Changes to a minibinder against an Actinomycetes DUF695 protein

The site on this DUF695 domain-containing protein from Actinomycetes poses a mixed chemical problem. Nonpolar side chains on its helices lie among acidic and basic ones, so a binder must cover a greasy surface without stranding the charges around it. The starting design was a three-helix minibinder of 67 residues. None of these binders was made or assayed; all structures and binding effects are predictions.

Target sequence: MQLITDEDPPRFVQIWPSEATGEWVVREGVLGRAGRLRETGLDPASSPLDELTAPYLERAYAEADVDRYDYVVIQFPMRNSAYDRRLIERASEWLDQYLDERGLGYVDGYDRGKRESGGRIVVNIFARAKDGELGSVAAMAALRKGAADATRATIAHRGVDVDDWTIRYERSSGKLPGGFSL

Starting binder: GEYDFDLAEIDRSVERIAAAFPVEDLEDIVEDMGRILHDAPPGSEQQAWLKAFLPRLIRRVAEKRRQ

Backbone model:
Amino acid sequence: MQLITDEDPPRFVQIWPSEATGEWVVREGVLGRAGRLRETGLDPASSPLDELTAPYLERAYAEADVDRYDYVVIQFPMRNSAYDRRLIERASEWLDQYLDERGLGYVDGYDRGKRESGGRIVVNIFARAKDGELGSVAAMAALRKGAADATRATIAHRGVDVDDWTIRYERSSGKLPGGFSL
Amino acid sequence: GEYDFDLAEIDRSVERIAAAFPVEDLEDIVEDMGRILHDAPPGSEQQAWLKAFLPRLIRRVAEKRRQ
């Protein structure tokens, strides 16, 4: 689970059971920075989640409204089925981890197919981010760290109520005819 | 083209980005945005936005490096 504040900058807290011990783990910090982990030693059977979250709720932490998160897309031109599958797997994992550990968001899915504007087949990796500018920058950073071929990527974001994409990363070697489309 | 960006909003965005990422990642992002600006079509919205945004980000990242 995750809670966030409306402060500037926002703060976040994440609480989940450890895979190794089953005990509660807490990660918290400033939204966008890698959070600090704390192993609580508390067992979910003895210490229910609402006991751990109550102090945060008193400090104006609240559930994020993920339906209001911005959309972020990373788009790559198609290469071949095996390459594209490995790309999706690697880039999705690195981006999801990078966003999650910073409380920024999560990878929501992917697709592979002909763009709406026509022409070339593309791979799209979709993320939801609290802030689409931060999410786009995070995607740029994650591509560098994940050894994906960023020179062919396009990164764009939009608000949930906004029709048009805002392009934040596009290299000339990856540019496709007909402008940006999914 | 004529694009009229809200410079105060750009400054706020720069502050949020600078606060959110470690300086090493910010330096890489500055490098990438510089290459994007160099390649941006003349008169494009992306060129205009980066001409306003990137110098501000560069200054702020340099300040963060000195902290």
């Amino acid at each position: 689970m995750q809670l966030i504040t409306d402060e500037d900058p926002p703060r976040f807290v994440q609480i989940w059971p450890s895979e190794a011990t089953g005990e509660w783990v807490v990660r918290e910090g400033v939204l966008g920075r890698a959070g600090r982990l704390r192993e609580t030693g508390l067992d979910p059977a003895s210490s229910p989640l609402d006991e751990l979250t109550a102090p945060y709720l008193e400090r104006a932490y609240a559930e994020a409204d993920v339906d209001r998160y911005d959309y972020v897309v990373i788009q790559f031109p198609m290469r071949n089925s095996a390459y594209d599958r490995r790309l999706i797997e690697r880039a999705s994992e690195w981006l999801d981890q990078y966003l999650d550990e910073r409380g920024l968001g999560y990878v929501d899915g992917y697709d592979r197919g002909k763009r709406e504007s026509g022409g070339r087949i593309v791979v799209n990796i979709f993320a939801r981010a609290k802030d689409g500018e931060l999410g786009s920058v995070a995607a740029m950073a994650a591509l560098r760290k994940g050894a994906a071929d960023a020179t062919r990527a396009t990164i764009a974001h939009r608000g949930v109520d906004v029709d048009d994409w805002t392009i934040r990363y596009e290299r000339s070697s990856g540019k496709l005819p007909g402008g940006f489309s999914l | 083209g004529e694009y009229d960006f809200d410079l105060a909003e750009i400054d706020r965005s720069v502050e949020r980005i600078a606060a959110a990422f470690p300086v090493e990642d910010l330096e890489d992002i500055v490098e990438d945005m510089g290459r994007i600006l160099h390649d941006a079509p003349p008169g494009s919205e992306q060129q205009a936005w980066l001409k306003a945004f990137l110098p501000r980000l560069i200054r702020r990242v340099a300040e963060k490096r000195r902290q």

At the start, the binder's first helix lay against target Leu134 and Val137, and Phe21 in the following loop reached target Tyr98. The second helix ran past target Met140, Arg144 and Tyr169, and the third met target Arg168. Every change below was made to the binder, and residues numbered above 67 always belong to the target. The starting design served as the first lead.

Round 1. D28F/D39N was predicted to be harmful relative to the starting design. In the second helix, Phe28 still lay against target Arg144 but could not form the salt bridge that aspartate had made. Asn39 only grazed Ser172, where Asp39 had rested. The lost charge pair may have mattered, but the two changes were not separated, and neither was kept.

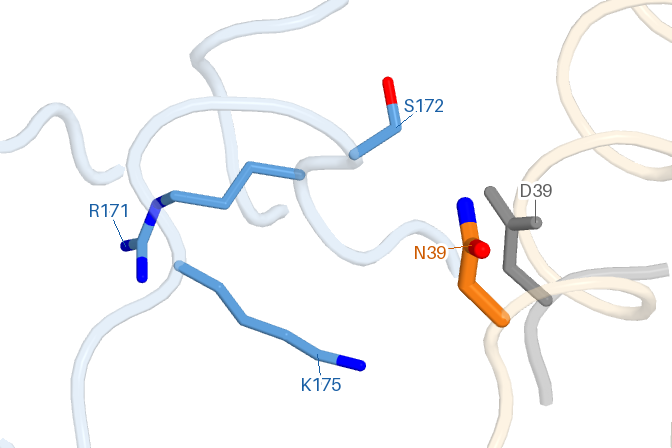
D39N near target Arg171, Ser172 and Lys175, with the old side chain gray, the new one orange and the target's residues blue. In every panel, a dashed line is a polar contact in that particular model; the text goes by what most predictions agree on, which may be fewer bonds.

Round 2. With A19L/D39I, predicted affinity fell. Leu19 in the first helix reached target Pro9, whereas alanine had only brushed target Arg33, and Ile39 kept the contact with Ser172. An isoleucine may be poorly suited to that polar loop, though the contacts gave no clear reason for the decline. The starting design remained the current lead.

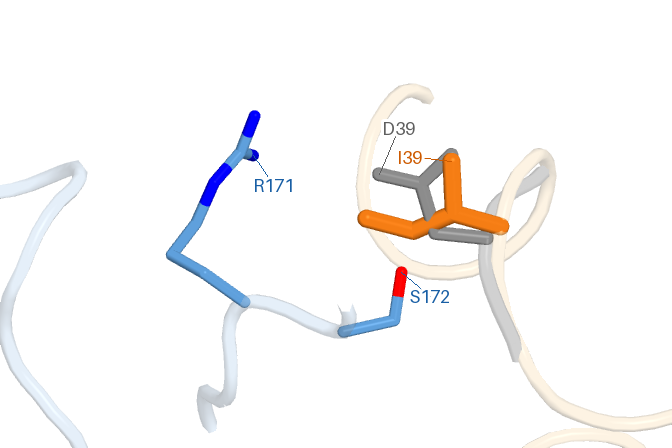
D39I beside target Arg171 and Ser172.

Round 3. I29V/I36Y/W49F was predicted to be helpful and became the current lead. In the second helix, Ile36 had contacted only target Tyr169. Tyr36 also lay against Met140, Thr151 and Glu170, and hydrogen-bonded to the backbone of Ala150 and Ala153. A tyrosine can cover nonpolar surface while its hydroxyl satisfies backbone groups, which probably suited this spot. The smaller Val29 added Met140 and Ala141 to its contact with Val137, and Phe49 in the third helix kept tryptophan's contact with Arg168. The gain belonged to the three changes together.

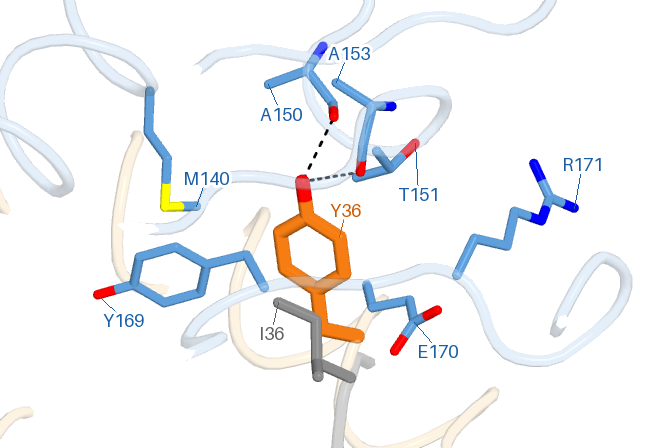
I36Y among target Met140, Ala150, Thr151, Ala153, Tyr169, Glu170 and Arg171.

Round 4. D28F/M33A/D39N was predicted to be harmless, ranking about level with the current lead. Phe28 traded the Arg144 salt bridge for contact with both Arg144 and Lys145. Binder Ala33 was too short to retain more than a trace of methionine's contacts with Met140 and Tyr169. Asn39 rested against Ser172 but lost the salt bridge to Arg171 that Asp39 made in this lead. Gains and losses may have cancelled, and the set was not adopted.

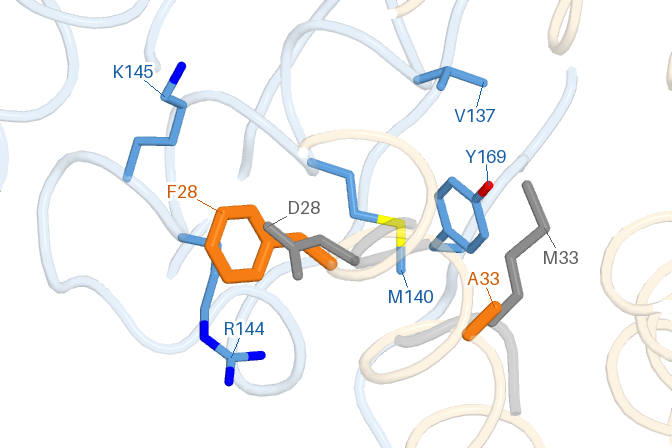
D28F and M33A near target Val137, Met140, Arg144, Lys145 and Tyr169.

Round 5. F21Y/E31Y lowered predicted affinity sharply, and the variant could not be placed reliably on the target. In the current lead, binder Phe21 sat among Tyr98, Leu104, Leu134, Val137 and Ala138, while binder Glu31 formed a salt bridge with Arg144. An added hydroxyl could be costly in such nonpolar surroundings, and tyrosine at 31 removed a complementary charge. Either could have contributed, and both were dropped.

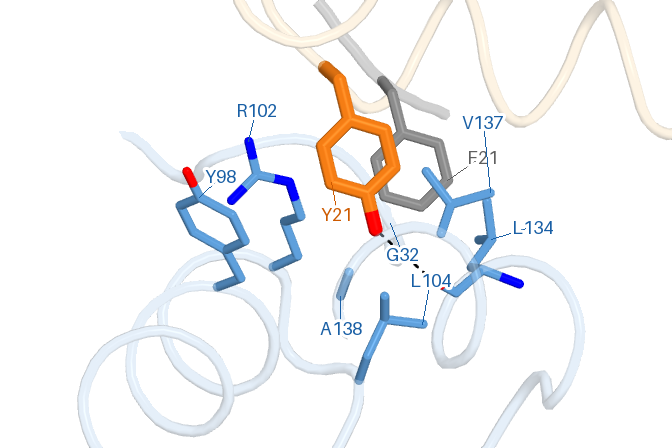
F21Y with target Tyr98, Arg102, Leu104, Leu134, Val137 and Ala138.

Round 6. Predicted affinity rose with D28F/M33T, which became the current lead. Phe28 again lay along Arg144 and Lys145, whose long aliphatic stems can support an aromatic ring. Binder Thr33 gave up methionine's contact with Met140 but stayed against Tyr169 and formed a hydrogen bond to it. Since D28F had also appeared in a losing set and a neutral one, its value seemed to depend on the surrounding residues. The threonine hydroxyl, which alanine lacked in round 4, was a plausible contributor.

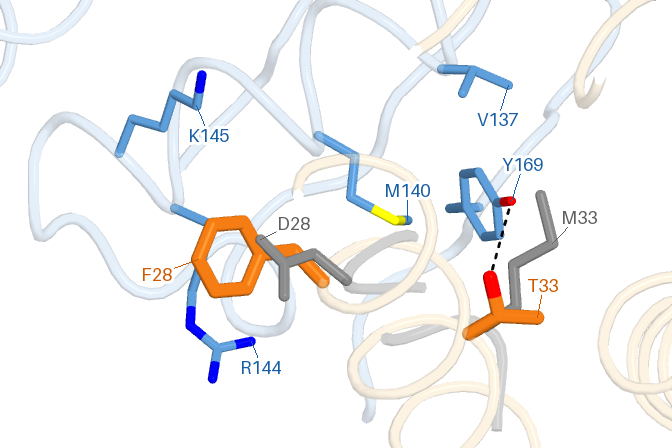
M33T and D28F near target Val137, Met140, Arg144, Lys145 and Tyr169.

Round 7. A19V/R35P/F49M was predicted to be harmful. Binder Arg35 had formed a salt bridge with Asp149 and a hydrogen bond with Thr151; Pro35 made neither and touched Arg171 instead. Proline also lacks the amide hydrogen that a helix needs, and local distortion might explain why binder Thr33 lost its hydrogen bond to Tyr169. Met49 did not hold phenylalanine's contact with Arg168. Val19 gained a backbone hydrogen bond to target Arg33, but the set was discarded.

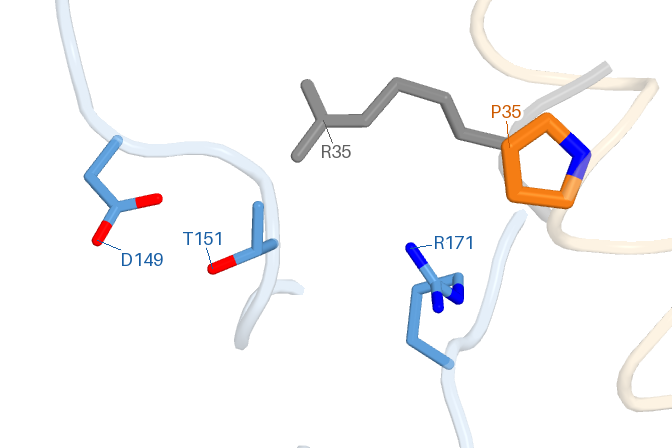
R35P near target Asp149, Thr151 and Arg171.

Round 8. D39N/A52L left predicted affinity essentially unchanged. Asn39 settled against Ser172, which aspartate had only skimmed in the current lead. Position 52 in the third helix made no lasting contact with the target as either alanine or leucine. Both positions appeared peripheral, and the lead stayed as it was.

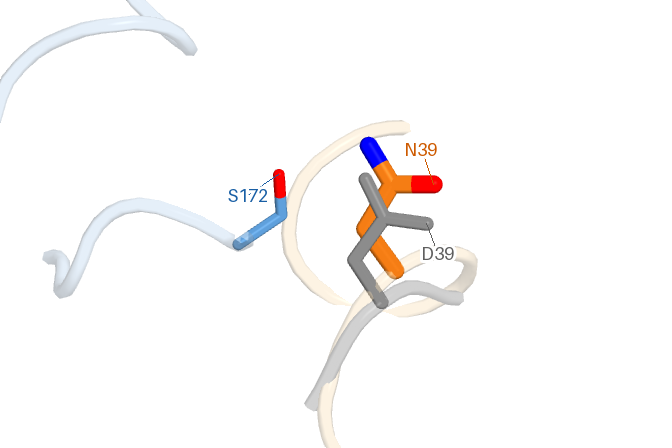
D39N beside target Ser172.

Round 9. L7P/R16K/P22E raised predicted affinity and was carried forward as the current lead. Lys16 in the first helix preserved arginine's salt bridges with Asp131 and Glu133, while lying more closely against both and against Leu134. In the loop, Pro22 had made no lasting target contact. Glu22 formed a salt bridge with Arg102, hydrogen-bonded to the backbone of target Ala34 and lay against target Arg33, so it placed an acid in a basic neighbourhood. Position 7 stayed away from the target. The new contacts at 16 and 22 offered a likely explanation, though neither change was tried alone.

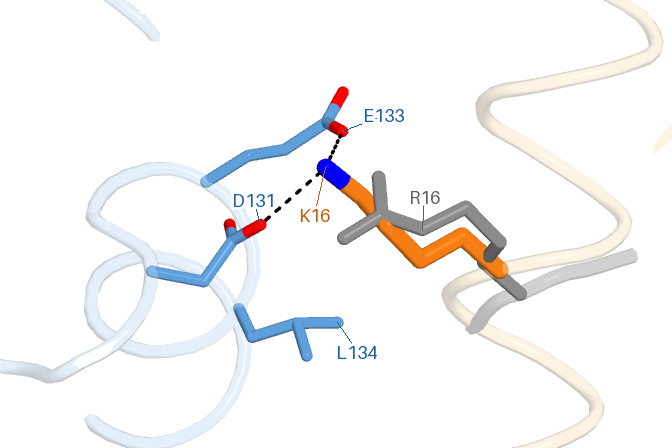
R16K with target Asp131, Glu133 and Leu134.

Round 10. Predicted affinity fell with A19S/V29L/F53M. Ser19 kept the backbone hydrogen bond to target Arg33 but lost alanine's contact with target Pro9. Leu29, although larger than valine, retained only Val137 and lost Met140, much as isoleucine had missed Met140 at the start. This suggested that a compact side chain fitted better there. Met53 in the third helix lost phenylalanine's contact with Arg168, and the salt bridge from binder Arg35 to Asp149 also disappeared. None of the changes was kept.

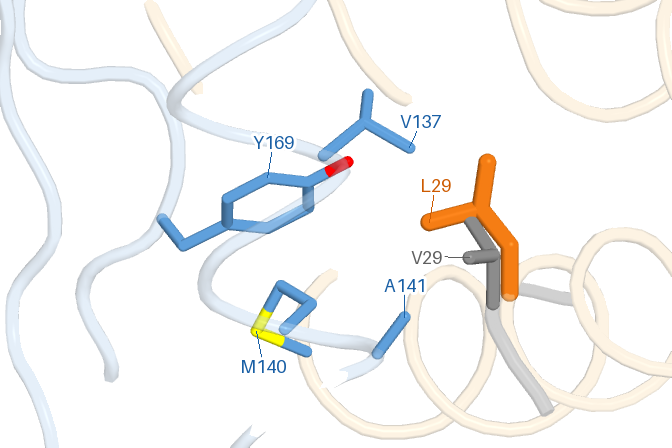
V29L near target Val137, Met140, Ala141 and Tyr169.

Round 11. A19Q/D32L/Y36L was predicted to be very harmful, and the binder shifted on the target. Binder Leu32 touched Met140 and Tyr169 but could not replace aspartate's salt bridge with Arg144. Leu36 kept Tyr169 and Glu170 while losing Met140, Thr151 and the hydrogen bonds to the target backbone. Gln19 lay against target Arg33 without alanine's backbone hydrogen bond or its contact with target Pro9. Nonpolar bulk was probably a poor substitute for the polar groups that had positioned the second helix. The current lead stood.

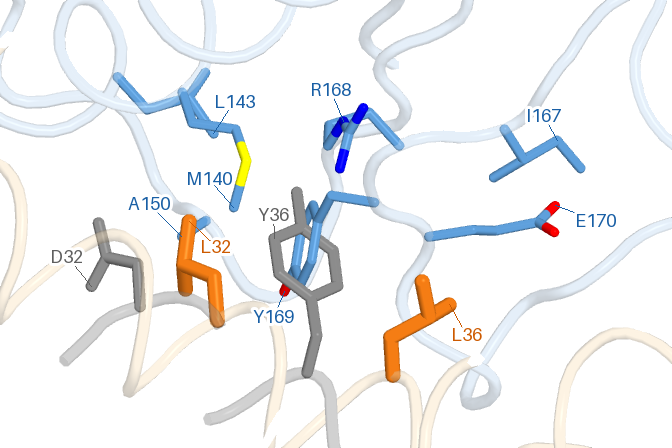
Y36L and D32L near target Met140, Leu143, Ala150, Arg168, Tyr169 and Glu170.

Round 12. K16Y/D39E caused a large fall in predicted affinity, with no dependable model of the complex. Binder Lys16 had paired with Asp131 and Glu133, and tyrosine offered those acids no positive charge. Asp39 had made only a glancing contact with Ser172, and glutamate preserved its charge. Position 16 was therefore the likelier source of the damage, and the pair was rejected.

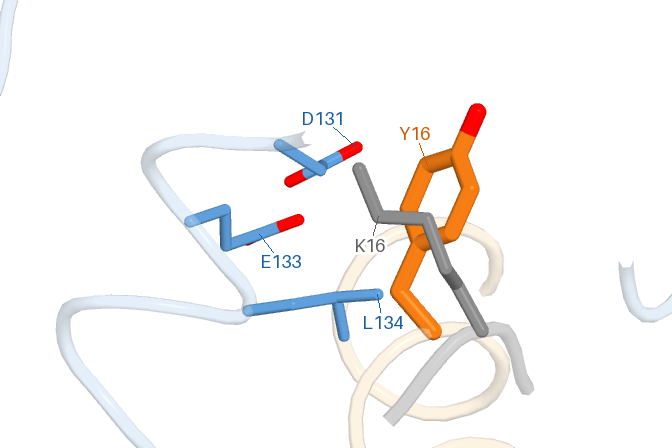
K16Y, laid onto the earlier design's pose, near target Asp131, Glu133 and Leu134.

Round 13. Y36W/Q46R/L50Y was predicted to be harmful. Trp36 lay along target Ile167 to Glu170, without tyrosine's contacts to Met140 and Thr151 or its backbone hydrogen bonds, so a larger ring apparently could not do the same job. In the third helix, Arg46 turned a faint contact into a salt bridge with Glu170, but it also came near the like charge of Lys175. Tyr50 stayed as marginal as leucine had been. Binder Thr33 lost its hold on Tyr169, and the current lead was retained.

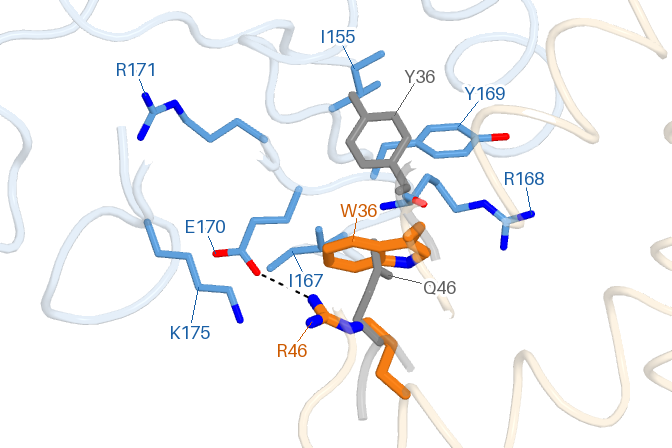
Y36W and Q46R near target Ile155, Ile167, Arg168, Tyr169, Glu170 and Lys175.

Round 14. E22T/T33M lowered predicted affinity and was not adopted. Thr22 lost all of glutamate's contacts, including the salt bridge with Arg102. Restoring binder Met33 recovered contact with Met140 at the cost of the hydrogen bond to Tyr169, and Phe53 left Arg168. The result agreed with rounds 6 and 9 in favoring polar partners at these positions, without showing which mattered more.

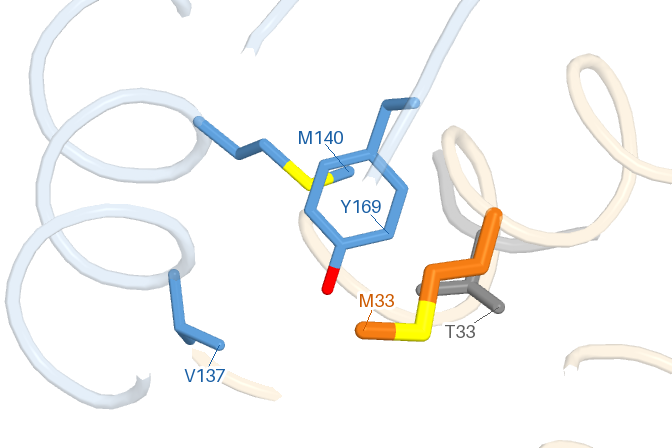
T33M near target Val137, Met140 and Tyr169.

Round 15. Predicted affinity dropped steeply with F28D/Y36T/D39Y. Asp28 touched Arg144 but lost Lys145 and did not regain its original salt bridge. Thr36 stayed against Tyr169 and hydrogen-bonded to the backbone of Glu170, but it no longer reached Met140, Ala150, Thr151 or Ala153. Tyr39 rested against Ser172. Farther away, binder Phe21 lost Leu104 and Leu134, which suggested that the disturbance had spread along the interface. The set was discarded.

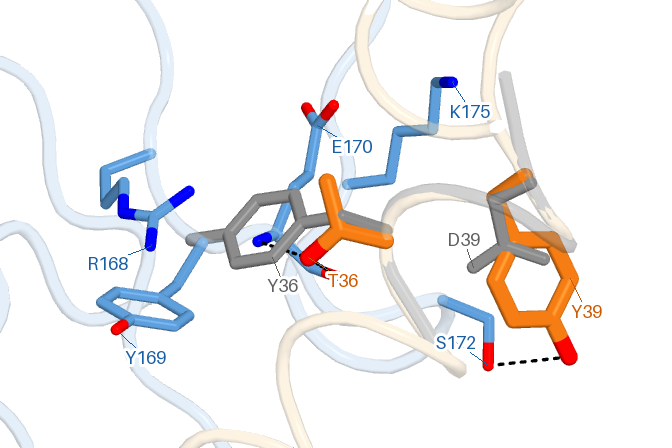
Y36T and D39Y, with the old binder laid onto the new pose, near target Arg168, Tyr169, Glu170, Ser172 and Lys175.

Round 16. S13K/D32E/F49D was predicted to be harmful. Lys13 in the first helix touched Glu133 but lost serine's hydrogen bond and formed no salt bridge in return. Binder Glu32 kept the Arg144 salt bridge and the Met140 contact while losing Thr151. Asp49 hardly reached Arg168, so an opposite charge did not appear to replace the aromatic ring. Binder Arg35 lost its bonds to Asp149 and Thr151. Asp39 gained contacts with Arg171, Ser172 and Ser173, but the current lead remained ahead.

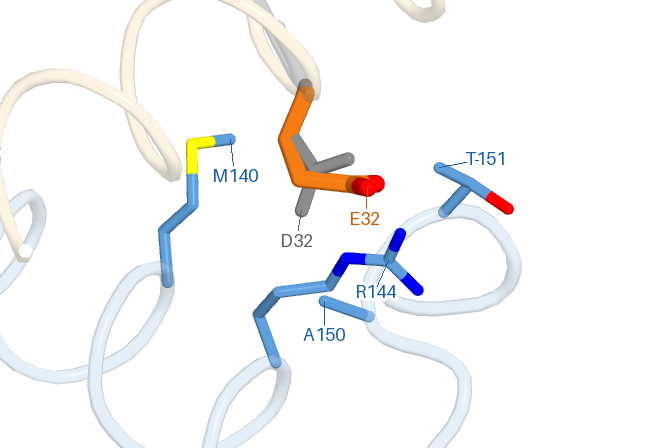
D32E near target Met140, Arg144, Ala150 and Thr151.

Round 17. D39E/Q46T made no appreciable difference to predicted affinity and was not carried forward. Glu39 gained a salt bridge with Arg171 and a backbone hydrogen bond with Ser172. Thr46 hydrogen-bonded to Glu170, which glutamine had only grazed. Meanwhile binder Arg35 again lost its bonds to Asp149 and Thr151, so one set of polar contacts may simply have replaced another. The tolerance of D39E here also pointed toward K16Y as the problem in round 12.

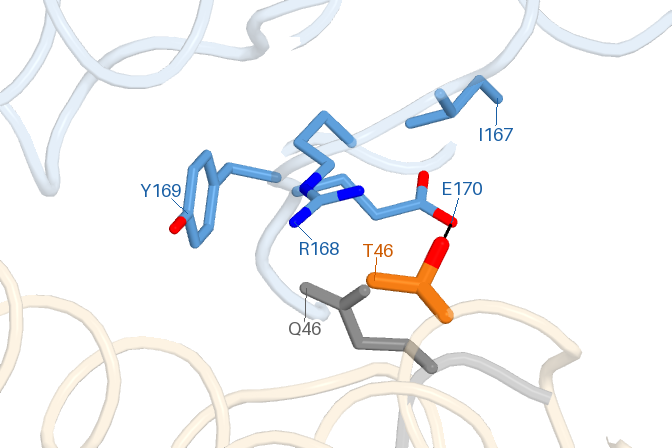
Q46T near target Ile167, Arg168, Tyr169 and Glu170.

Round 18. F21D/R35I was predicted to be severely harmful, and no trustworthy binding arrangement emerged. Asp21 put a small, charged group where phenylalanine had covered Tyr98, Leu104, Leu134, Val137 and Ala138. Ile35 could not supply arginine's salt bridge to Asp149 or its hydrogen bond to Thr151. Those bonds had been lost without a net penalty in round 17, making position 21 the stronger suspect. Neither change was kept.

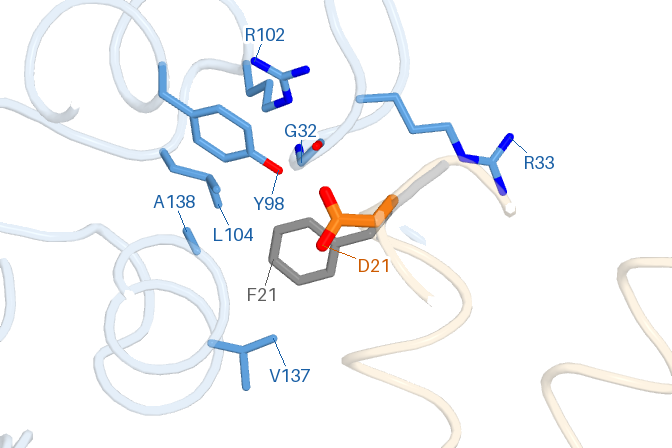
F21D, laid onto the earlier design's pose, near target Tyr98, Arg102, Leu104, Val137 and Ala138.

The best design overall was the lead from round 9, carrying L7P/R16K/P22E/D28F/I29V/M33T/I36Y/W49F. Its predicted binding was far better than that of the starting design, and its interface was modelled with confidence.

Final binder: GEYDFDPAEIDRSVEKIAAAFEVEDLEFVVEDTGRYLHDAPPGSEQQAFLKAFLPRLIRRVAEKRRQ

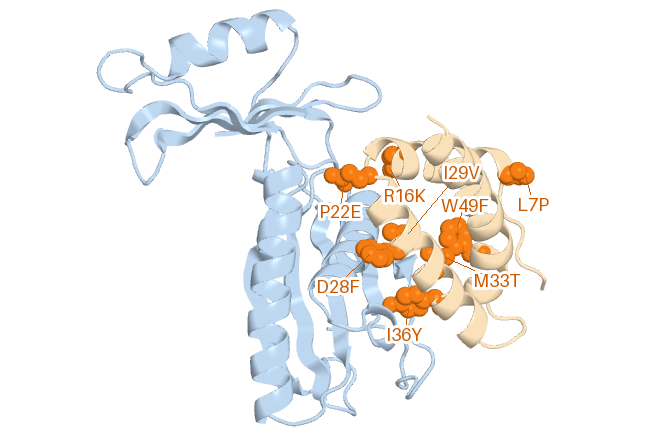
The final complex, with the target pale blue, the binder pale orange and the side chains that differ from the start as orange spheres.

The predictions favored a binder with two aromatic anchors, although each was only ever changed alongside other positions. Phe21 covered the nonpolar patch around target Leu104, Leu134 and Val137, and Tyr36 lay between Met140 and Tyr169 while bonding to the backbone of Ala150 and Ala153. Between them, the favored side chains were phenylalanine at 28 along Arg144 and Lys145, a compact valine at 29 and a hydrogen-bonding threonine at 33. Phenylalanines at 49 and 53 held contact with Arg168.

Around that core, the predictions favored matched charges: a base at 16 for Asp131 and Glu133, acids at 22 and 25 for Arg102 and Lys145, acids at 31 and 32 for Arg144, and arginine at 35 for Asp149. Extra contacts from positions 39 and 46 brought no evident gain. The changes to avoid, judging from the sets that lost, were a polar group at 21, a replacement for tyrosine at 36, removal of the charge at 16 or 32, and proline within the second helix.